# Side-chain preferences of an antibody Fv against a viper snaclec

The target is snaclec coagulation factor X-activating enzyme light chain 1 from *Daboia siamensis*: VLDCPSGWLSYEQHCYKGFNDLKNWTDAEKFCTEQKKGSHLVSLHSREEEEFVVNLISENLEYPATWIGLGNMWKDCRMEWSDRGNVKYKALAEESYCLIMITHEKEWKSMTCNFIAPVVCKF

The starting Fv is: VH: QVQLVQSGAEVKKPGSSVKVSCKASGYTFTGYSMHWVRQAPGQGLEWIGVIWPVLGLTAYNQKFKGRATITADKSTSTAYMELSSLRSEDTAVYYCARPSRPYSEGPLGMDVWGQGTLVTVSS VL: QIQLTQSPSSLSASVGDRVTITCSASSSVNYMYWYQQKPGKAPKAWIYKTSNLQSGVPSRFSGSGSGTDYTLTISSLQPEDFATYYCQQDYYFLYTFGGGTKVEIK

Modelled complex:
Amino acid sequence: VLDCPSGWLSYEQHCYKGFNDLKNWTDAEKFCTEQKKGSHLVSLHSREEEEFVVNLISENLEYPATWIGLGNMWKDCRMEWSDRGNVKYKALAEESYCLIMITHEKEWKSMTCNFIAPVVCKF
Amino acid sequence: QVQLVQSGAEVKKPGSSVKVSCKASGYTFTGYSMHWVRQAPGQGLEWIGVIWPVLGLTAYNQKFKGRATITADKSTSTAYMELSSLRSEDTAVYYCARPSRPYSEGPLGMDVWGQGTLVTVSS
Amino acid sequence: QIQLTQSPSSLSASVGDRVTITCSASSSVNYMYWYQQKPGKAPKAWIYKTSNLQSGVPSRFSGSGSGTDYTLTISSLQPEDFATYYCQQDYYFLYTFGGGTKVEIK
Repeated sequence: VLDCPSGWLSYEQHCYKGFNDLKNWTDAEKFCTEQKKGSHLVSLHSREEEEFVVNLISENLEYPATWIGLGNMWKDCRMEWSDRGNVKYKALAEESYCLIMITHEKEWKSMTCNFIAPVVCKF
Repeated sequence: QVQLVQSGAEVKKPGSSVKVSCKASGYTFTGYSMHWVRQAPGQGLEWIGVIWPVLGLTAYNQKFKGRATITADKSTSTAYMELSSLRSEDTAVYYCARPSRPYSEGPLGMDVWGQGTLVTVSS
Repeated sequence: QIQLTQSPSSLSASVGDRVTITCSASSSVNYMYWYQQKPGKAPKAWIYKTSNLQSGVPSRFSGSGSGTDYTLTISSLQPEDFATYYCQQDYYFLYTFGGGTKVEIK
């Protein structure tokens, strides 16, 4: 059983805390790493873990959403044209896409990483 | 000084739509959610849905999903509720309402209400 | 979607009486909120998070409960308490109201 710091909720072997301050994804991730060593934006590995976080948000936050620890997804994906050509020239906006979990939605939503949303930190 | 001012009464025929506006003043519009609640004559309060203007997110009472659309215009600090496929049972006073605080202690209930908009649906 | 059932739907009581209104949820919720509404007026927030009184609400009002069963109590009814009272829950940001309890002075 993990003893979590004051204000953090325990689930399985991790500690969680939600914050109402709205931040873009990068600032949210940085904020979490500054709260506790080893803390990051929440990762969700099961439906049960997601339900715990949904309850945390419902009980403690004013907004029905949180950034989750999946961001800059296009940086990690290999892009190619449908004709299988490599992508070298790109006239893309500088904005990356990041994922937000919305408590009353079944699927995570893709948003620009410059969007602002609440934060749940996990360690 | 905090005020919610709604558009005027409307008389509608069955099958049509109505769009009620709610102009907010005296506070930072994007810092609060906006709820819509209706009350049929002689009847109780019925929650329709909510918008979080800063996020552009909405949630709806299942009864109204598919018929109600809640939107907000941040530039004019105005929320809207549109109800389609009107029936005589939709005759009611429609209220917009705002929670008292956006902060992490949770809302203190919906304590700022508009004056109400009577929508009458009759043939 | 969580349904709230208020009981009674109406009651008549004398000044000084203790009045208890109940609100039952179809499944467990975290908190209950209460509103007072007088005829011709918008509702007023009255009790938040189950037991906390809104500013300006007299101390004769109280709220309690947990899980599915919640109450609003008026310890000594006063003439100005004549109104309809609604419970409301916000679990998962999906709000519902109870059907209301009309309190009339006998």

The site comprises a target helix bearing Asn55, Ser58 and Glu59, the following loop through Glu62, Tyr63 and Pro64, and patches around Leu22, His104 and Ile116. Numbering is sequential along each chain, and "heavy-chain" and "light-chain" always denote the antibody. All structures and binding outcomes are predictions, with no measurements behind them. Each candidate is compared with the incumbent, the best design so far.

## CDR-L1 and the heavy-chain loops

Histidine in place of light-chain Asn30 is predicted to compromise affinity. The asparagine, in CDR-L1, lies against target Glu59 and hydrogen-bonds to it. The candidate has no reliable pose, so a poor fit of the larger ring is only an inference.

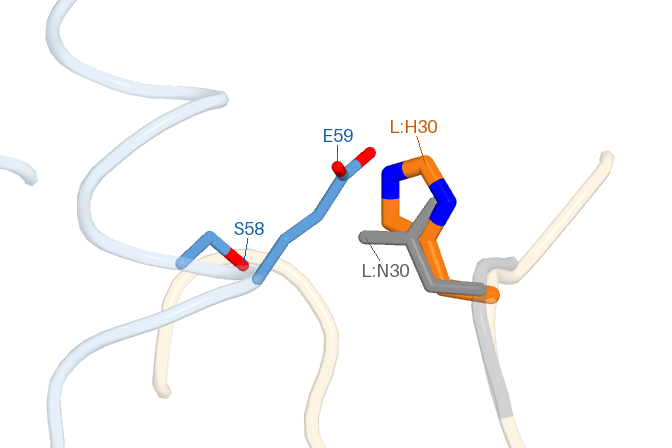
Histidine (orange) in place of light-chain Asn30 (gray), with target Ser58 and Glu59 (blue). Here and below, any dashes link polar atoms that lie close in one sampled model; the text goes by what most predictions agree on, which may be fewer bonds.

Phenylalanine in place of heavy-chain Leu55, when evaluated, hurts predicted binding. This CDR-H2 leucine rests against target Tyr63 and Phe115. A rigid ring may be too bulky between these aromatic neighbours, although the new complex is too uncertain to show it.

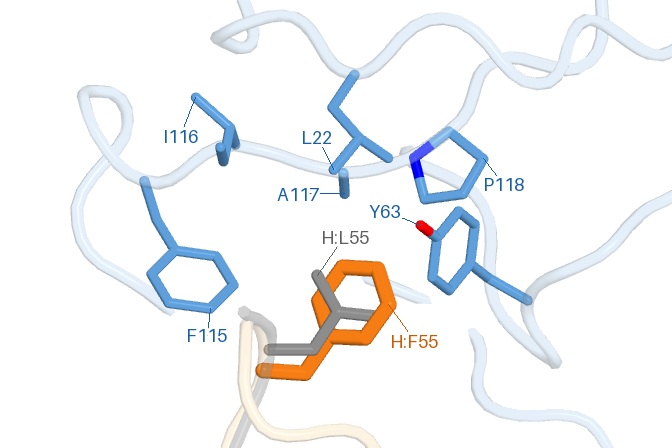
Phenylalanine in place of heavy-chain Leu55, with target Tyr63, Phe115 and their neighbours.

The complex bearing valine in place of heavy-chain Trp52 is expected to be looser than the incumbent's. The indole covers target Tyr63 and Pro64 and hydrogen-bonds to the Glu62 backbone. Valine has neither that breadth nor a side-chain donor, which may be why no dependable pose emerges.

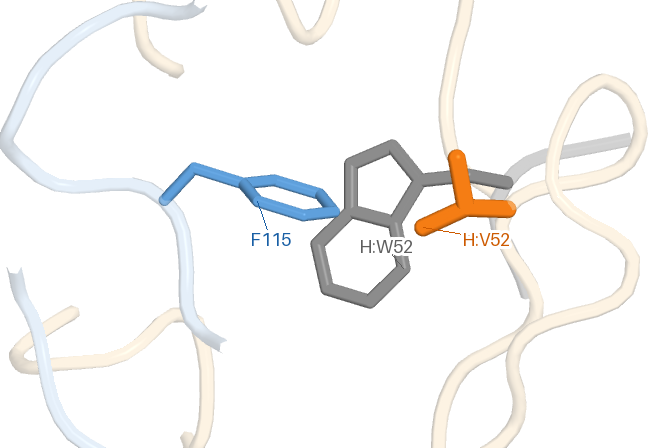
Valine in place of heavy-chain Trp52, with the old binder laid onto the new pose and target Phe115 drawn.

For arginine in place of heavy-chain Tyr103, the computed verdict is favorable. The CDR-H3 tyrosine only grazes target Asn20 and Glu62, whereas the arginine hydrogen-bonds to Asn20 through its own backbone. The gain may reflect a better-seated loop, or positive charge near an acidic surface. The edit is carried forward.

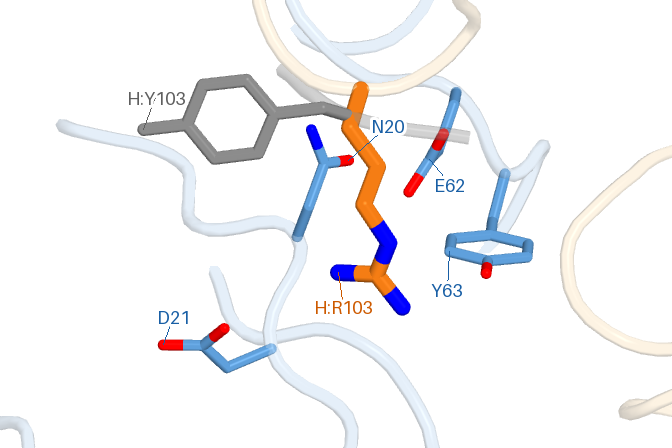
Arginine in place of heavy-chain Tyr103, with target Asn20, Asp21, Glu62 and Tyr63.

Glutamine in place of heavy-chain Ala59 seems neutral for modelled binding. Both residues lean on target His104, suggesting room for a longer side chain but little reward. Elsewhere, the heavy-chain Ser104 backbone gains a hydrogen bond to target Asn20, while light-chain Asn30 loses its bond to target Glu59. Alanine stays.

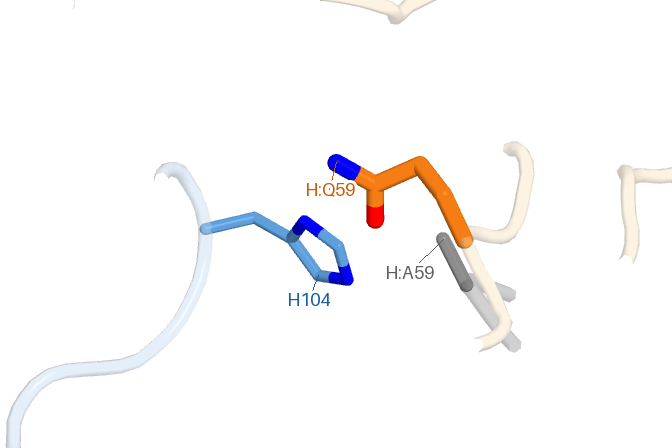
Glutamine in place of heavy-chain Ala59, with target His104.

## CDR-L3 and the target helix

Relative to the incumbent, valine in place of light-chain Phe93 makes the predicted interaction far weaker. The phenyl ring sits where the helix gives way to the loop, against target Ile57, Ser58, Glu62, Tyr63 and Pro64. Valine is probably too short to span this surface, though the candidate cannot be placed with confidence.

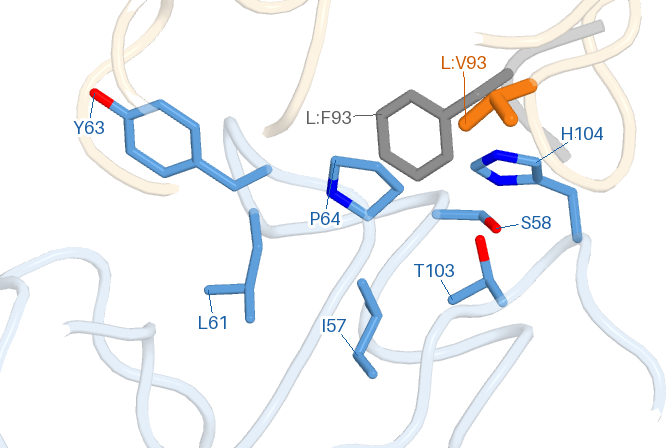
Valine in place of light-chain Phe93, with target Ile57, Ser58, Tyr63 and Pro64.

Tyrosine in place of light-chain Phe93 is predicted to leave affinity about the same. It keeps a ring against target Ser58 and Pro64 and hydrogen-bonds to the backbone of Ile57 and Leu61, while light-chain Tyr92 loses its backbone bond to target Ser58. The new bonds may merely repay that loss and the cost of burying a hydroxyl. Phenylalanine is retained.

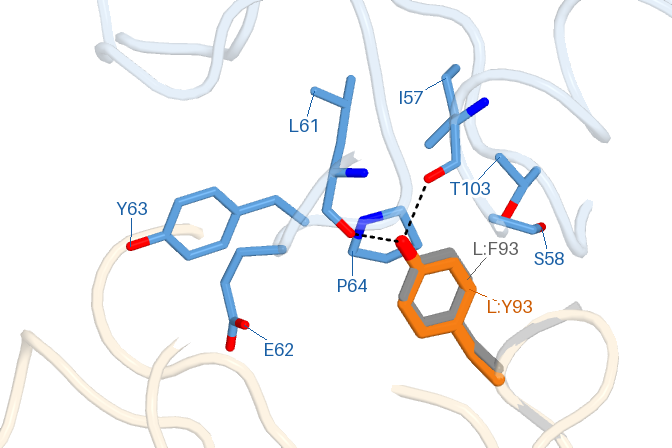
Tyrosine in place of light-chain Phe93, with target Ile57, Ser58, Leu61 and Pro64.

On evaluation, glycine in place of light-chain Tyr92 neither helps nor hurts computed binding. The ring's packing along target Val54, Asn55 and Ser58 disappears, as does its hydrogen bond to Asn55, but the backbone bond to Ser58 survives. Either the ring contributes little, or new contacts compensate: heavy-chain Leu55 meets target Leu22, and light-chain Leu94 meets target His104. The incumbent stands.

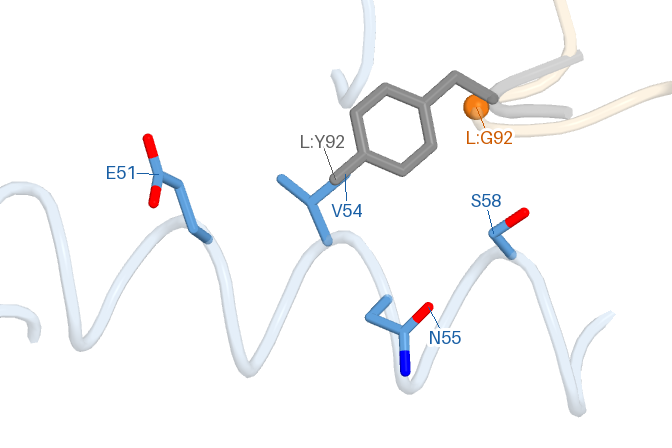
Glycine in place of light-chain Tyr92, with target Glu51, Val54, Asn55 and Ser58.

With arginine in place of light-chain Tyr92, the modelled complex is likely tighter than the incumbent's. Arginine preserves the hydrogen bonds to target Asn55 and Ser58, still lies along Val54, and adds a salt bridge with Glu51. That charge pairing, unavailable to tyrosine or glycine, plausibly explains the gain. This candidate becomes the incumbent.

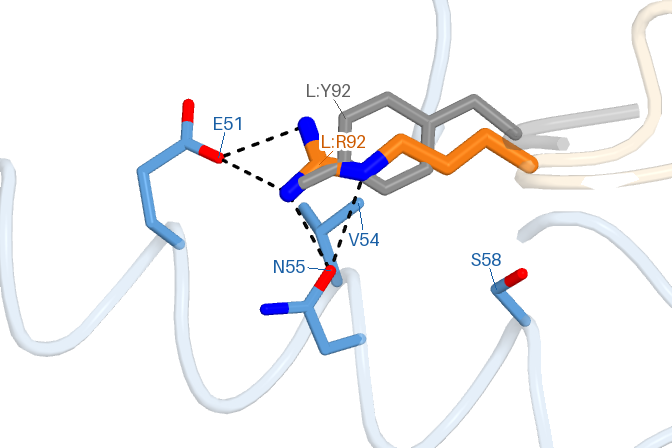
Arginine in place of light-chain Tyr92, with target Glu51, Val54, Asn55 and Ser58.

## CDR-H2 and CDR-H3

The predicted verdict on isoleucine in place of heavy-chain Leu57 is favorable. Both isomers touch Ile102 on a target strand, so the contacts do not explain the difference; branching nearer the backbone may simply fit better. Isoleucine is kept.

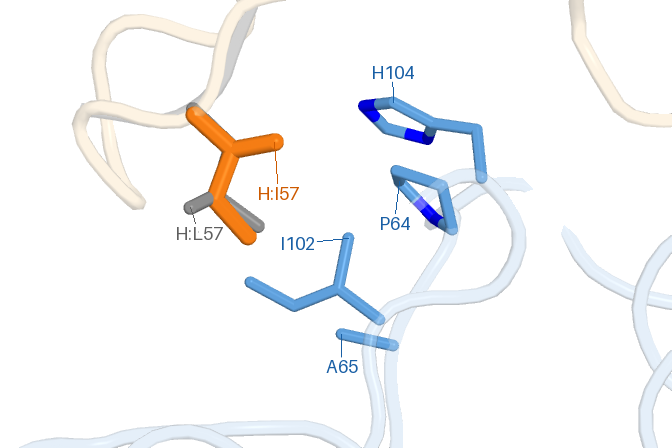
Isoleucine in place of heavy-chain Leu57, with target Pro64, Ala65, Ile102 and His104.

Tyrosine in place of heavy-chain Arg101 appears to hurt modelled binding. The arginine has no persistent target contact here, whereas tyrosine settles against target Glu62. Positive charge near that carboxylate may be worth more than the added packing, and arginine remains.

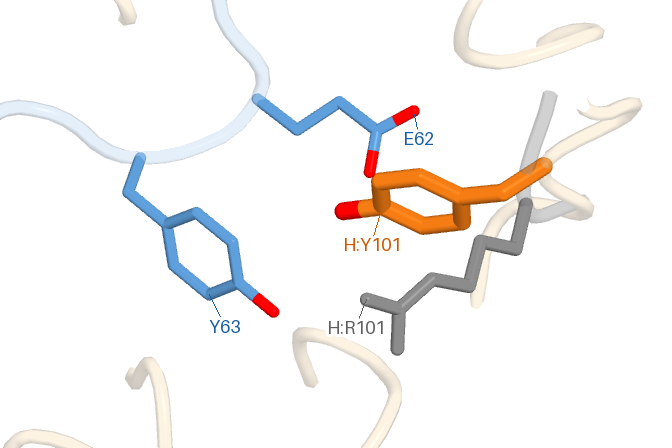
Tyrosine in place of heavy-chain Arg101, with target Glu62 and Tyr63.

Compared with the incumbent, arginine in place of heavy-chain Pro107 strengthens the predicted interaction. Proline scarcely reaches target Leu61 and Glu62; arginine lies against Glu62 and hydrogen-bonds to the backbone of Ser58 and Leu61, where the helix ends. Heavy-chain Val54 also gains contact with target Ile116, and light-chain Tyr31 with target Glu59. Either the new contacts or release from proline's rigidity could be responsible. The edit is adopted.

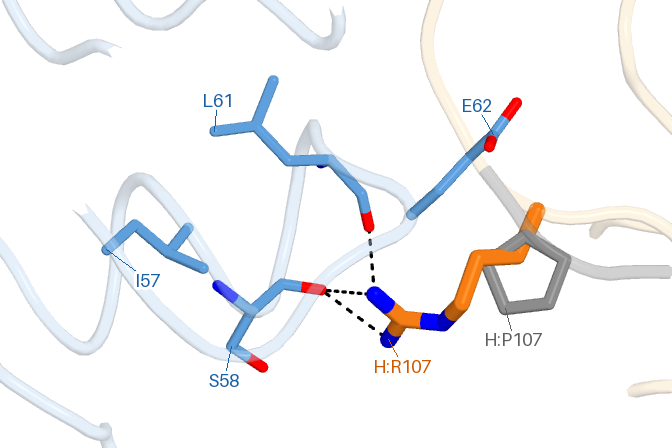
Arginine in place of heavy-chain Pro107, with target Ile57, Ser58, Leu61 and Glu62.

Threonine in place of heavy-chain Pro102 is expected to spare affinity. Packing against target Glu62 gives way to a hydrogen bond from the threonine backbone, apparently an even exchange. New contacts of heavy-chain Arg101 with target Tyr63 and light-chain Phe93 with target Thr103 bring no net advantage, and proline stays.

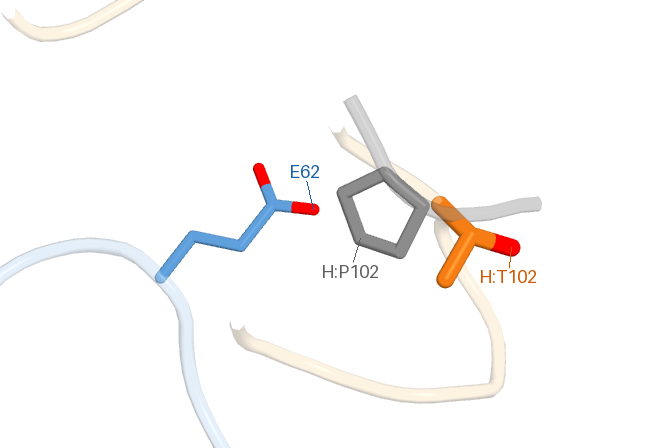
Threonine in place of heavy-chain Pro102, with target Glu62.

## Around target Glu51 and Glu62

Glutamine in place of light-chain Arg92, once evaluated, greatly hurts predicted binding. It only brushes target Ser58, giving up the Glu51 salt bridge, the Val54 packing and the hydrogen bonds. The heavy chain's contacts also shift, with gains at target Asn20 but loss of the bond from heavy-chain Thr58 to target His104. Since glycine matches tyrosine in an earlier background, so large a penalty may reflect this wider rearrangement as well as the missing charge. Arginine is retained.

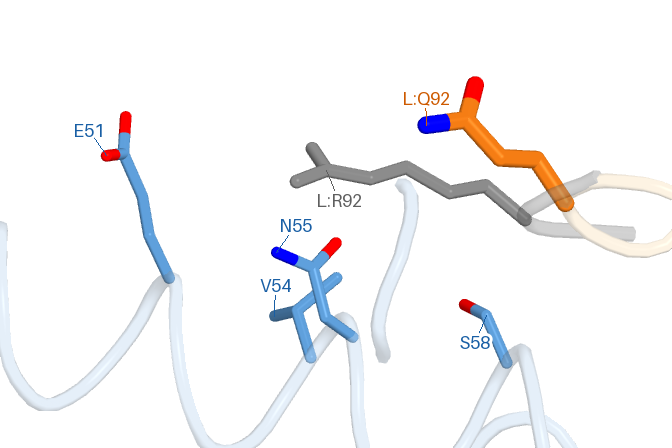
Glutamine in place of light-chain Arg92, with target Glu51, Val54, Asn55 and Ser58.

The complex with glutamate in place of heavy-chain Arg107 is computed to be about as tight as the incumbent's. Glutamate makes no lasting target contact, and heavy-chain Trp52 loses its bond to target Glu62, but heavy-chain Arg103 takes over hydrogen bonding to the target Ser58 backbone. Tolerance of the reversed charge suggests that removing proline matters more than adding arginine, or that the neighbouring arginine compensates. The incumbent is unchanged.

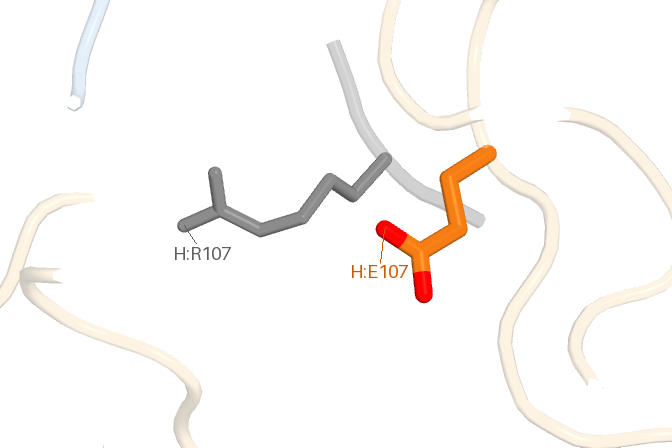
Glutamate in place of heavy-chain Arg107, with the old binder laid onto the new pose and no target residue near enough to draw.

For tyrosine in place of heavy-chain Arg101, now alongside Arg107, the predicted verdict is unfavorable. In this incumbent Arg101 forms a salt bridge with target Glu62, while tyrosine finds no stable partner. Heavy-chain Arg103 pairs with that glutamate instead, but heavy-chain Arg107 loses its packing there and heavy-chain Val54 leaves target Ile116. The substitute bridge seems insufficient, and the edit is not kept.

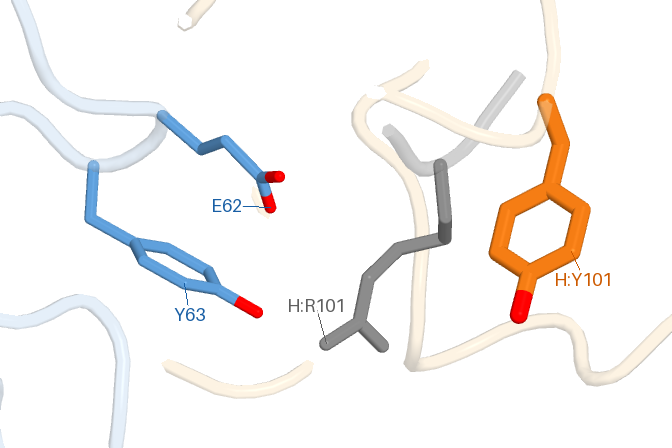
Tyrosine in place of heavy-chain Arg101 in the Arg107 background, with target Glu62 and Tyr63.

## The whole interface

The best design carries heavy-chain Ile57, Arg103 and Arg107 together with light-chain Arg92. Its interface is confidently modelled, and its predicted binding is far better than that of the starting Fv.

Its sequence is: VH: QVQLVQSGAEVKKPGSSVKVSCKASGYTFTGYSMHWVRQAPGQGLEWIGVIWPVLGITAYNQKFKGRATITADKSTSTAYMELSSLRSEDTAVYYCARPSRPRSEGRLGMDVWGQGTLVTVSS VL: QIQLTQSPSSLSASVGDRVTITCSASSSVNYMYWYQQKPGKAPKAWIYKTSNLQSGVPSRFSGSGSGTDYTLTISSLQPEDFATYYCQQDYRFLYTFGGGTKVEIK

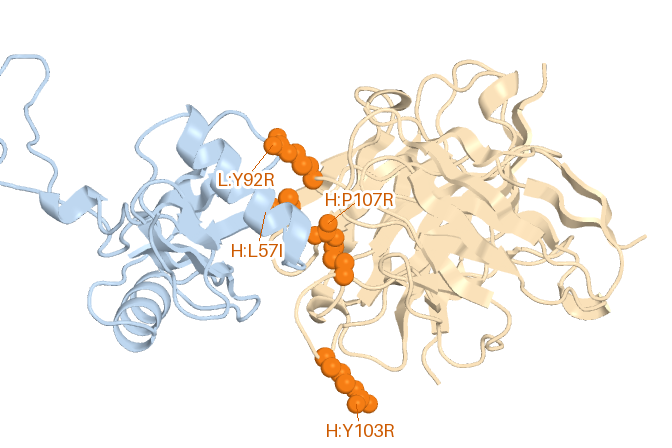
The final complex, with the target pale blue, the binder pale orange and side chains that differ from the start as orange spheres.

The predictions favor an aromatic core around target Tyr63 and Pro64, supplied by tryptophan at heavy-chain 52 and phenylalanine or tyrosine at light-chain 93. Beside it they prefer aliphatic residues, leucine at heavy-chain 55 and isoleucine at 57. They also favor arginine facing acidic residues, at light-chain 92 for target Glu51 and heavy-chain 101 for target Glu62. Arginine is preferred to tyrosine at heavy-chain 103 too, although its contacts vary between models.

Heavy-chain 107 accepts either arginine or glutamate, and heavy-chain 59 and 102 tolerate the alternatives tried. The edits to avoid, on these predictions, are shrinking either core aromatic to valine, introducing a larger ring at heavy-chain 55 or light-chain 30, and removing the positive charge at light-chain 92 or heavy-chain 101.